# Side-chain swaps in a minibinder against a bacterial deaminase-reductase domain protein

The starting design was a helical minibinder of 66 residues, with its first two helices and the loop between them lying against the target. That target was a bacterial bifunctional deaminase-reductase C-terminal domain-containing protein from Bacteroidales, possibly represented here by a single domain.

Target sequence: MGKVQILAVLTMDGCHSSELYGKAYEDLRLDRCDIDKIGENALYHVTPDYSISMLDEWRKDNTNICYLAEATPDNSDYINGLLRMRVVDEIILYTVPFISGTGRHFFKSALPEARWTLSSQKSYSNGVYRSIYTRKETMK

Starting binder sequence: SEAEERYEALMQALRTRIAELEAGESSIGFVLEQHQKYFENQKDGWSPEQVAASQALIDKVEALEQ

Predicted complex (target, then binder):
Amino acid sequence: MGKVQILAVLTMDGCHSSELYGKAYEDLRLDRCDIDKIGENALYHVTPDYSISMLDEWRKDNTNICYLAEATPDNSDYINGLLRMRVVDEIILYTVPFISGTGRHFFKSALPEARWTLSSQKSYSNGVYRSIYTRKETMK
Amino acid sequence: SEAEERYEALMQALRTRIAELEAGESSIGFVLEQHQKYFENQKDGWSPEQVAASQALIDKVEALEQ
Repeated sequence: MGKVQILAVLTMDGCHSSELYGKAYEDLRLDRCDIDKIGENALYHVTPDYSISMLDEWRKDNTNICYLAEATPDNSDYINGLLRMRVVDEIILYTVPFISGTGRHFFKSALPEARWTLSSQKSYSNGVYRSIYTRKETMK
Repeated sequence: SEAEERYEALMQALRTRIAELEAGESSIGFVLEQHQKYFENQKDGWSPEQVAASQALIDKVEALEQ
């Protein structure tokens, strides 16, 4: 089967980092944390124009194809739909060493309860941490 | 290997796209651009034969879309 991935870059308190700015954030140098490689290794970059049911069909019909959805505050309903439909195979979390305090949260209420397996982790010298979680099959 | 998996992913996607175009089916816009960008990002890890094969399918998709 193909693979549907979510990429989320979050503060320590779980808020989208896309609205962070300023010298302290720019000095973090996320471009040195393999984020560009995540994007380059995905054949399709998925937007809300992609039907969730069609994406589910495509991932089943194709092998080795990676579909990447980058999570932002503006597409949170679409990302939540991917999670609710159990279409997401991997979540790639980058934690930046900032506390937002008042930012918009990635994890919303009412997401389906499920166990995820930590499949990869990496720490960067700038304090960024990447974890990759793979969805476990239905609990048995 | 990772390079072989990415080559196979592009080839499968291109074959699927060609089949859609030959059947007269519509699809999401910007698909050719995504195939081309992925090819450029990944081709340095492929053999000359793989690069030529993927380029040939990209050219066929482009011709069918016109």

In the binder's first helix, Arg6, Ala9, Gln12 and Ala13 met target Asn41, Tyr44 and the loop from Asn62 to Ile65. Binder Ile28, in the connecting loop, rested on target Tyr50 and Trp58. The second helix laid Gln34, His35, Tyr38, Asn41 and Gln42 along the target stretch from Glu40 to His45.

Every structure here was predicted by a model, and every outcome reflects its scoring of the interface rather than a measurement. Each candidate carried one swap in the parent sequence, meaning the best design up to that point.

## Y38S

Binder Tyr38, in the second helix, lay against target Asn41, Ala42 and Leu43. With serine in its place, the candidate scored far below the parent sequence and could not be positioned reliably. Serine was probably too small to cover the surface under the ring.

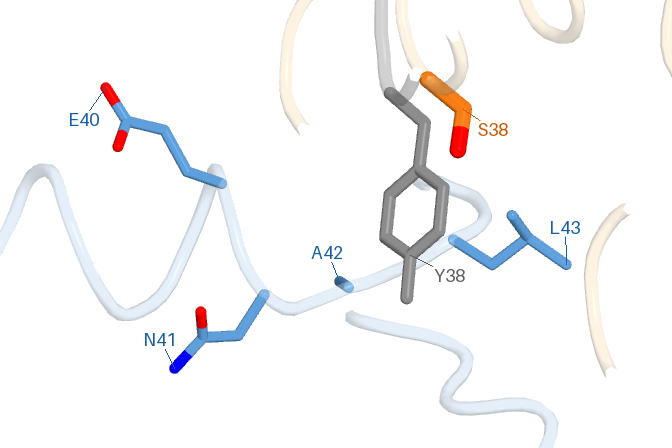
Y38S beside target Asn41, Ala42 and Leu43, with the old side chain gray, the new one orange and target residues blue. These views use one predicted model apiece and draw its polar contacts as dashes; the text follows the consensus of the predictions, so the two can differ.

## Q34D

Aspartate replaced binder Gln34, a second-helix residue that touched target Tyr44 and hydrogen-bonded to Tyr50 and the His45 backbone. Predicted affinity decreased. No dependable arrangement of the complex emerged, but a shorter, negatively charged side chain may have suited this site poorly.

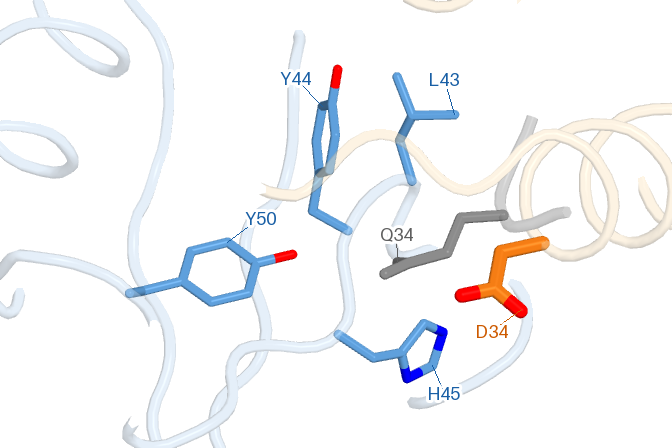
Q34D near target Tyr44, His45 and Tyr50.

## L10I

Binder Leu10, in the first helix, only grazed target Leu43 and was swapped for isoleucine. By the model, this candidate was much less likely to bind, and its placement was uncertain. So marginal a contact does not explain the drop, though isoleucine branches close to the backbone and may have disturbed the helix or its packing.

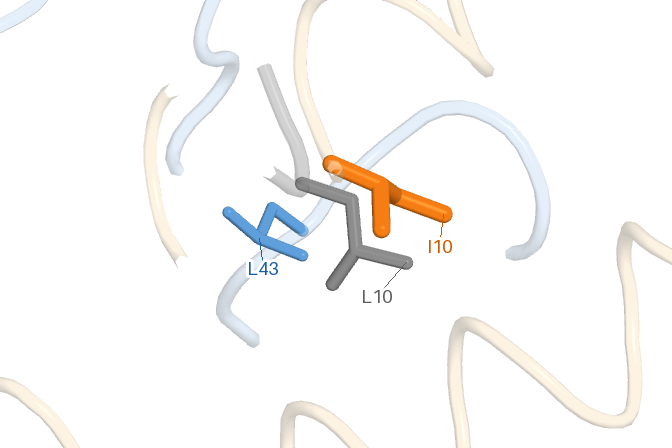
L10I next to target Leu43.

## A13R

Arginine took the place of binder Ala13, whose methyl group met target Tyr44 from the first helix. The candidate was far inferior by the score. The model found no convincing fit, perhaps because the closely apposed surfaces left no room for a long, charged side chain.

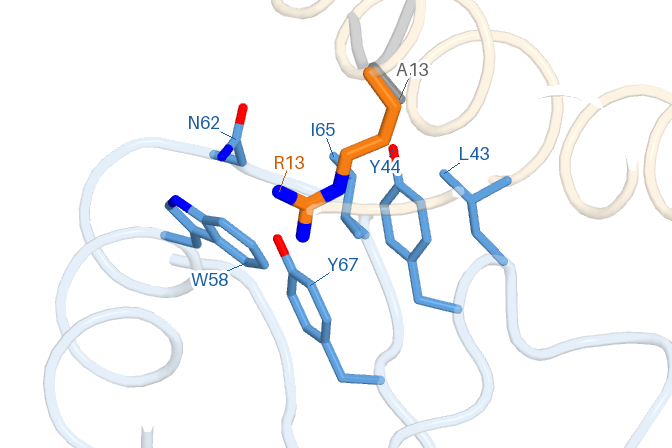
A13R laid onto the earlier design's pose, among target Leu43, Tyr44, Ile65 and Tyr67.

## T16R

Binder Thr16, one turn further along, made only glancing contact with target Asn62. When it became arginine, predicted affinity increased, and the candidate became the parent sequence.

Arg16 lay against target Trp58, formed a salt bridge with Asp61 and hydrogen-bonded to Tyr67. Its length and positive tip probably let it use an aromatic surface and an acid that threonine could not reach. Elsewhere, binder Leu10 and Ala13 settled onto target Leu43 and binder Phe30 onto target Tyr50, while binder Gln12 and Gln42 each lost a hydrogen bond.

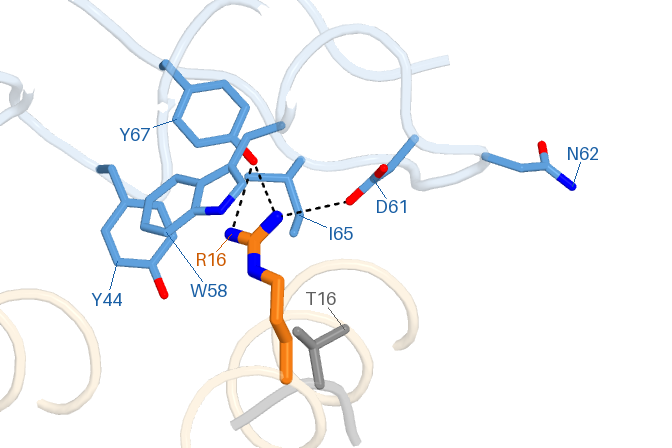
T16R with target Trp58, Asp61 and Tyr67.

## Q34D in the T16R background

Aspartate was tried again at binder Gln34, which now leaned on target His45 in addition to its earlier contacts. The candidate scored far below the parent sequence. Asp34 held no steady contact with the target, suggesting that it fell short of the site while bringing an unwelcome charge near it.

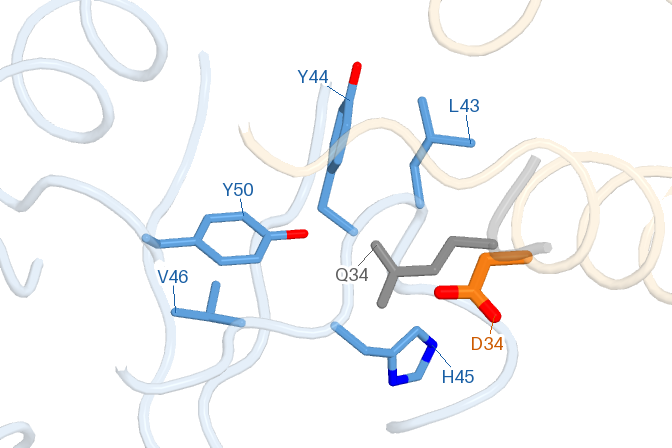
Q34D with target Tyr44, His45, Val46 and Tyr50.

## Y38F

This swap removed the hydroxyl from binder Tyr38, which still covered target Asn41, Ala42 and Leu43. Predicted affinity was essentially unchanged, and the parent sequence kept tyrosine. Phe38 touched the same residues. Taken with the serine result, this suggested that the ring mattered and the hydroxyl was dispensable.

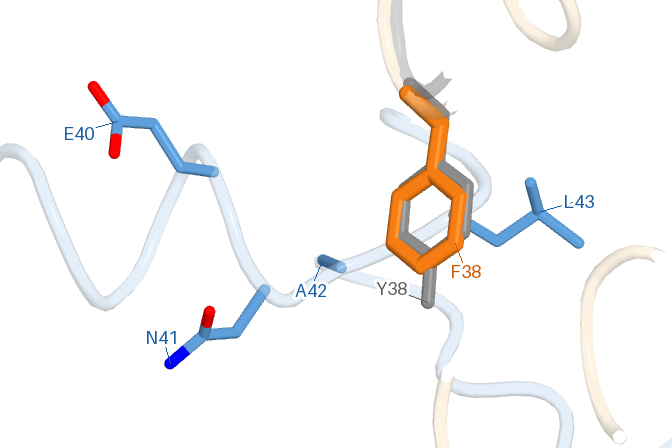
Y38F alongside target Glu40 through Leu43.

## Q34E

Binder Gln34, in contact with target Tyr44, His45 and Tyr50, became the similarly shaped glutamate. The candidate was inferior by the score. Glu34 retained the packing and the bond to the His45 backbone, and added another bond to His45, but lost the one to Tyr50. With reach preserved, the likely cost was partly burying a negative charge.

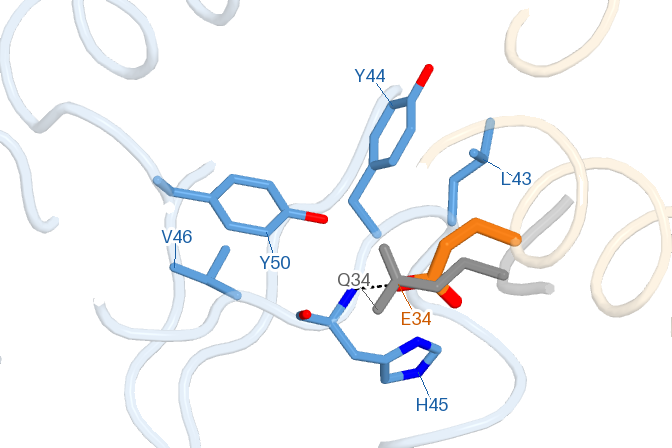
Q34E among target Tyr44, His45 and Tyr50.

## F30P

Binder Phe30, in the connecting loop, rested on target Tyr50 and was swapped for proline. The candidate scored above the parent sequence, so F30P was carried forward with T16R.

Pro30 still touched Tyr50, and its backbone now hydrogen-bonded to that residue. Binder Glu20 gained contact with target Trp58 and binder Ile28 with target Leu55, while binder Arg16 lost its bond to target Tyr67. Proline restricts backbone motion and may have steadied the entry into the second helix.

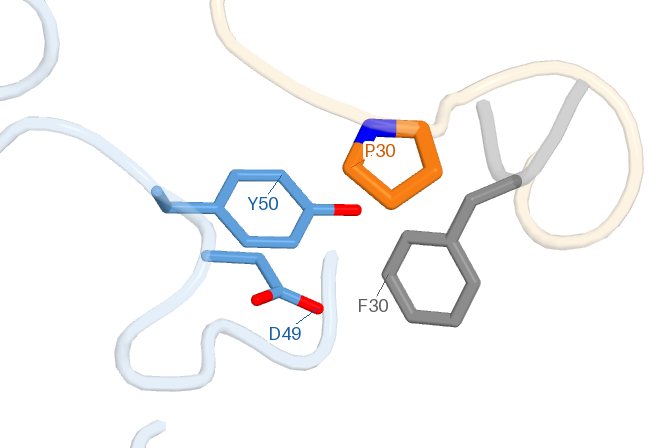
F30P near target Asp49 and Tyr50, with the old binder laid onto the new pose.

## H35Q

Glutamine replaced binder His35, which pressed against target Tyr44 from the second helix and hydrogen-bonded to it. By the model, this candidate was less likely to bind. Gln35 kept both interactions, although the contacts gained with F30P disappeared. A flexible amide may have fitted Tyr44 less precisely than a rigid ring.

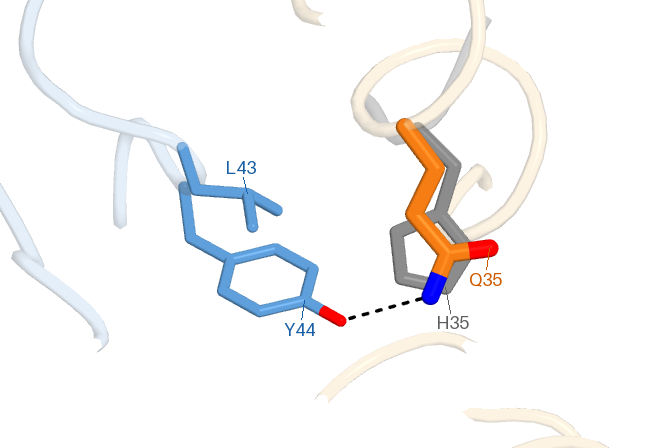
H35Q beside target Leu43 and Tyr44.

## E20R

Binder Glu20, late in the first helix, touched target Trp58. On swapping it for arginine, predicted affinity decreased sharply. Arg20 touched Trp58 and formed a salt bridge with target Asp61, but binder Arg16 came off Trp58. The neighboring arginines may have repelled each other and competed for one site, so a new salt bridge need not be a net gain.

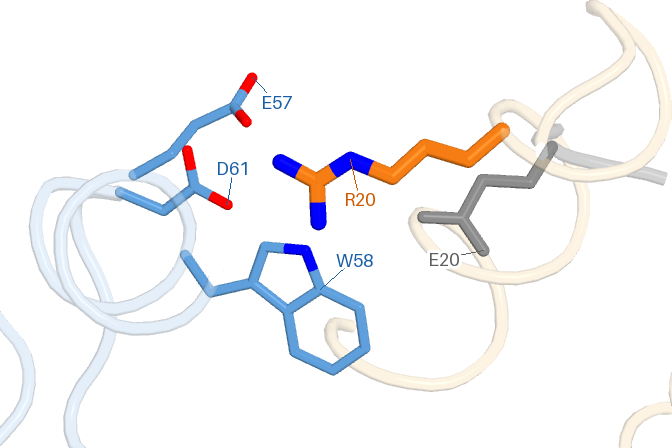
E20R with target Glu57, Trp58 and Asp61.

## H35M

Methionine was placed at binder His35, the packing and hydrogen-bonding partner of target Tyr44. The candidate was far inferior by the score. Met35 merely brushed target Leu43 and Tyr44, and the hydrogen bond was gone. Hydrophobic bulk apparently could not stand in for a polar partner.

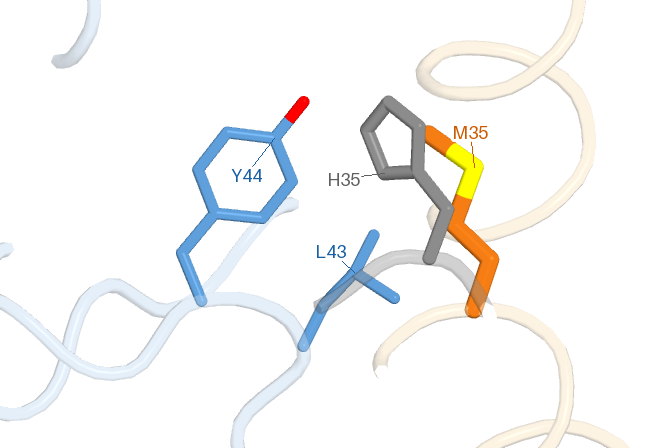
H35M next to target Leu43 and Tyr44.

## R16E

This swap reversed the charge of binder Arg16, which lay on target Trp58 and paired with Asp61. The candidate scored below the parent sequence. Glu16 lost both interactions and put its negative charge close to Asp61, where repulsion probably added to the cost. Binder Gln12 gained a hydrogen bond to the Asp61 backbone.

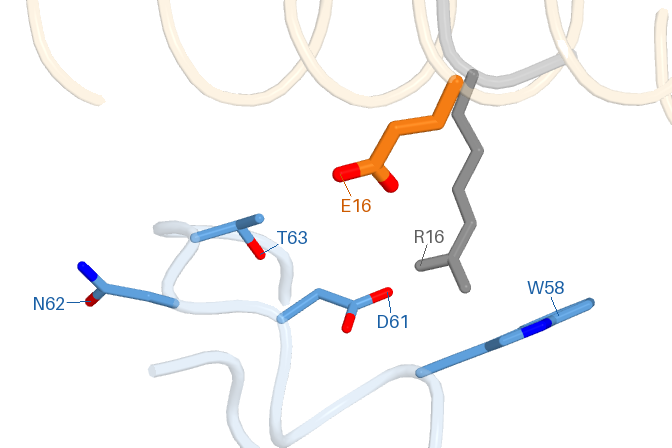
R16E near target Trp58, Asp61 and Asn62.

## R16T

Binder Arg16, the partner of target Trp58 and Asp61, was next returned to threonine. Predicted affinity decreased greatly. Thr16 again only skimmed target Asn62, supporting the earlier reading of arginine's role. Because neutral threonine cost more than glutamate, charge alone could not explain this position, and length or helix preference may also have counted.

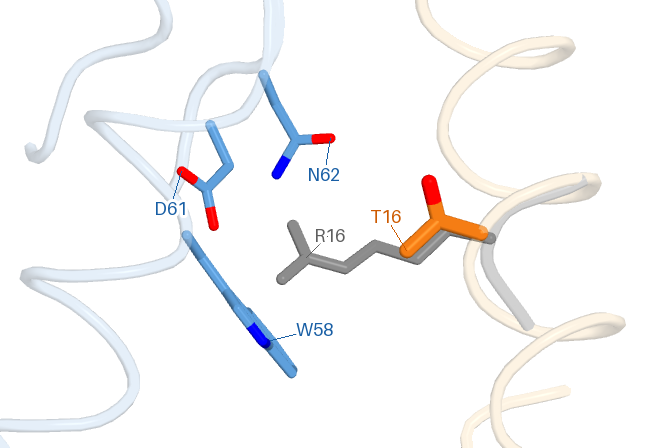
R16T with target Trp58, Asp61 and Asn62.

## L10F

Binder Leu10, once more at the fringe of target Leu43, became phenylalanine. The candidate was inferior by the score. Phe10 made fuller contact with Leu43, but binder Ile28 lost target Leu55 and Trp58. The larger ring may have shifted the binder, improving one contact at the expense of others.

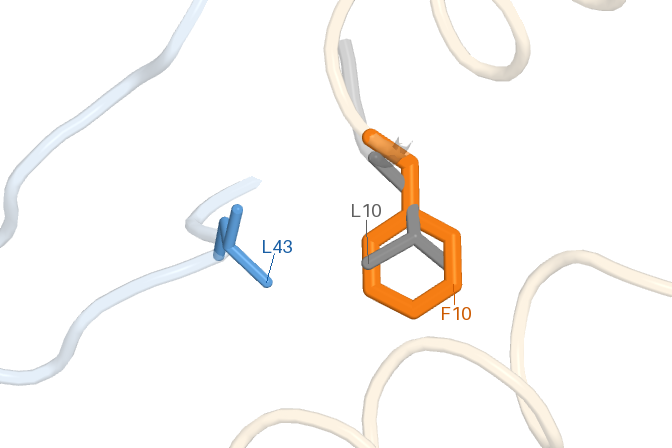
L10F beside target Leu43.

## I28E

Glutamate replaced binder Ile28, the loop residue nestled among target Tyr50, Met54, Leu55 and Trp58. By the model, the candidate was much less likely to bind. Glu28 retained only a faint contact with Met54. This hydrophobic patch probably offered a carboxylate nothing in exchange for the water it would have to shed.

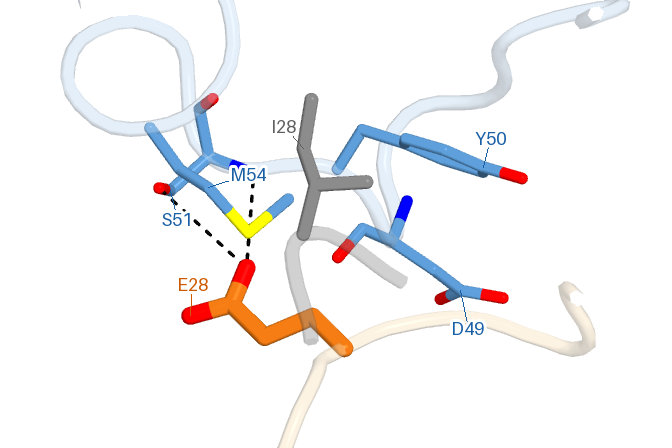
I28E near target Tyr50 and Met54, with the old binder laid onto the new pose.

## Q34M

Binder Gln34, which touched target Tyr44 and His45 and bonded to Tyr50 and the His45 backbone, became methionine. The candidate scored about level with the parent sequence, which kept glutamine. Met34 preserved the packing without either hydrogen bond. Alongside the acidic swaps, this implied that length and neutrality mattered more than those bonds.

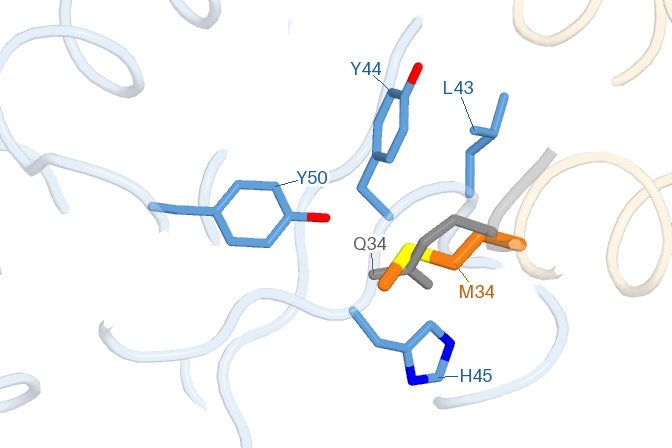
Q34M among target Tyr44, His45 and Tyr50.

## L14A

Binder Leu14, in the first helix, had no lasting contact with the target and was shortened to alanine. The candidate was superior by the score, and L14A joined T16R and F30P in the parent sequence.

Ala14 made no lasting contact either, so the effect was presumably indirect, perhaps a resettling of the helix. Binder Gln12 and Arg16 gained hydrogen bonds to target Asn64 and Tyr67, respectively, and binder Ala13 reached target Ile65. The contacts gained with F30P disappeared, suggesting that they were not essential.

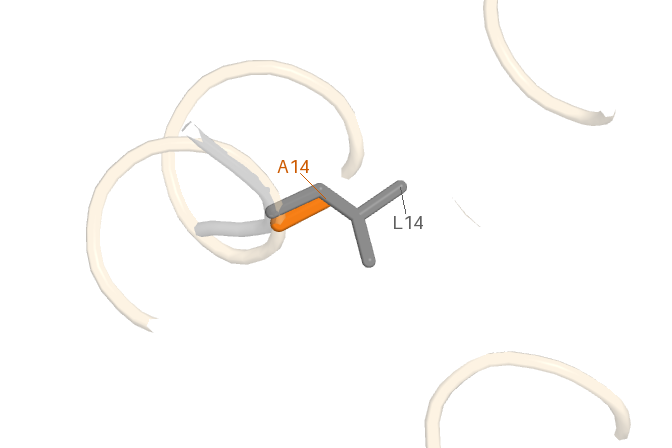
L14A on the binder, with no target residue close enough to be drawn.

## H35A

Alanine replaced binder His35, which still lay against target Tyr44 and hydrogen-bonded to it. The candidate scored far below the parent sequence. Ala35 had no stable hold on the target, and several first-helix contacts also vanished. Of the replacements here, only glutamine kept the hydrogen bond, and it cost the least, pointing to a role for that bond.

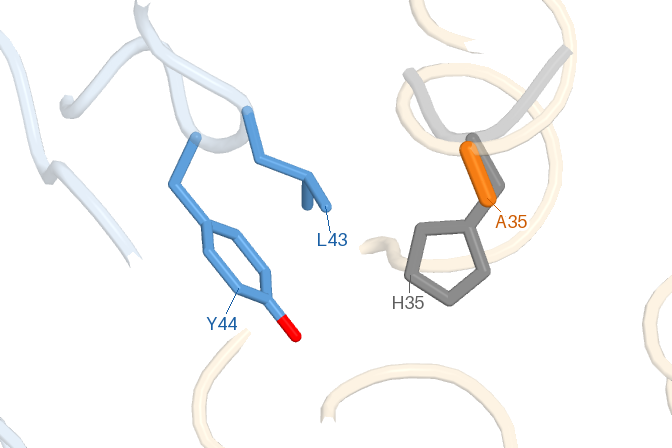
H35A near target Leu43 and Tyr44.

## L14A+T16R+F30P

The best design overall carried L14A+T16R+F30P. It scored far above the starting design, and its interface was predicted with confidence.

Final binder sequence: SEAEERYEALMQAARRRIAELEAGESSIGPVLEQHQKYFENQKDGWSPEQVAASQALIDKVEALEQ

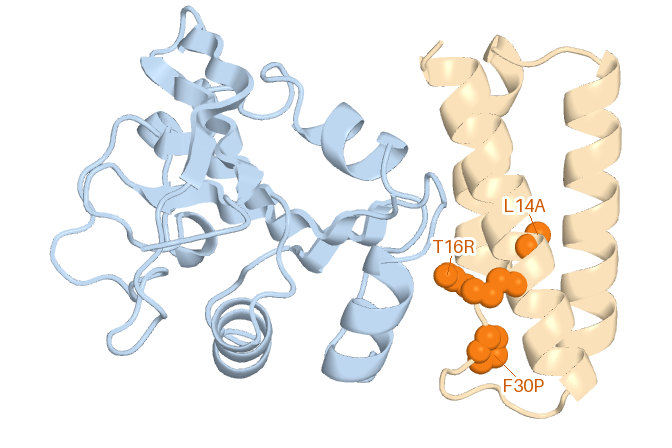
The whole final complex, with the target pale blue, the binder pale orange and the side chains of L14A+T16R+F30P as orange spheres.

## What the predictions favor

Along target Asn41 to His45, the predictions favored an aromatic ring at binder position 38, histidine at 35 to bond with target Tyr44, and a long, neutral side chain such as glutamine or methionine at 34. Around target Trp58, they favored arginine at binder position 16, within reach of target Asp61, and hydrophobic isoleucine at binder position 28. In supporting roles, the binder did best with leucine at 10, alanine at 13 and 14, and proline at 30.

The binder changes to avoid, by the same predictions, were acids at 16, 28 or 34, a return to threonine at 16, arginine at 13 or 20, isoleucine or phenylalanine at 10, and removal of the ring at 35 or 38.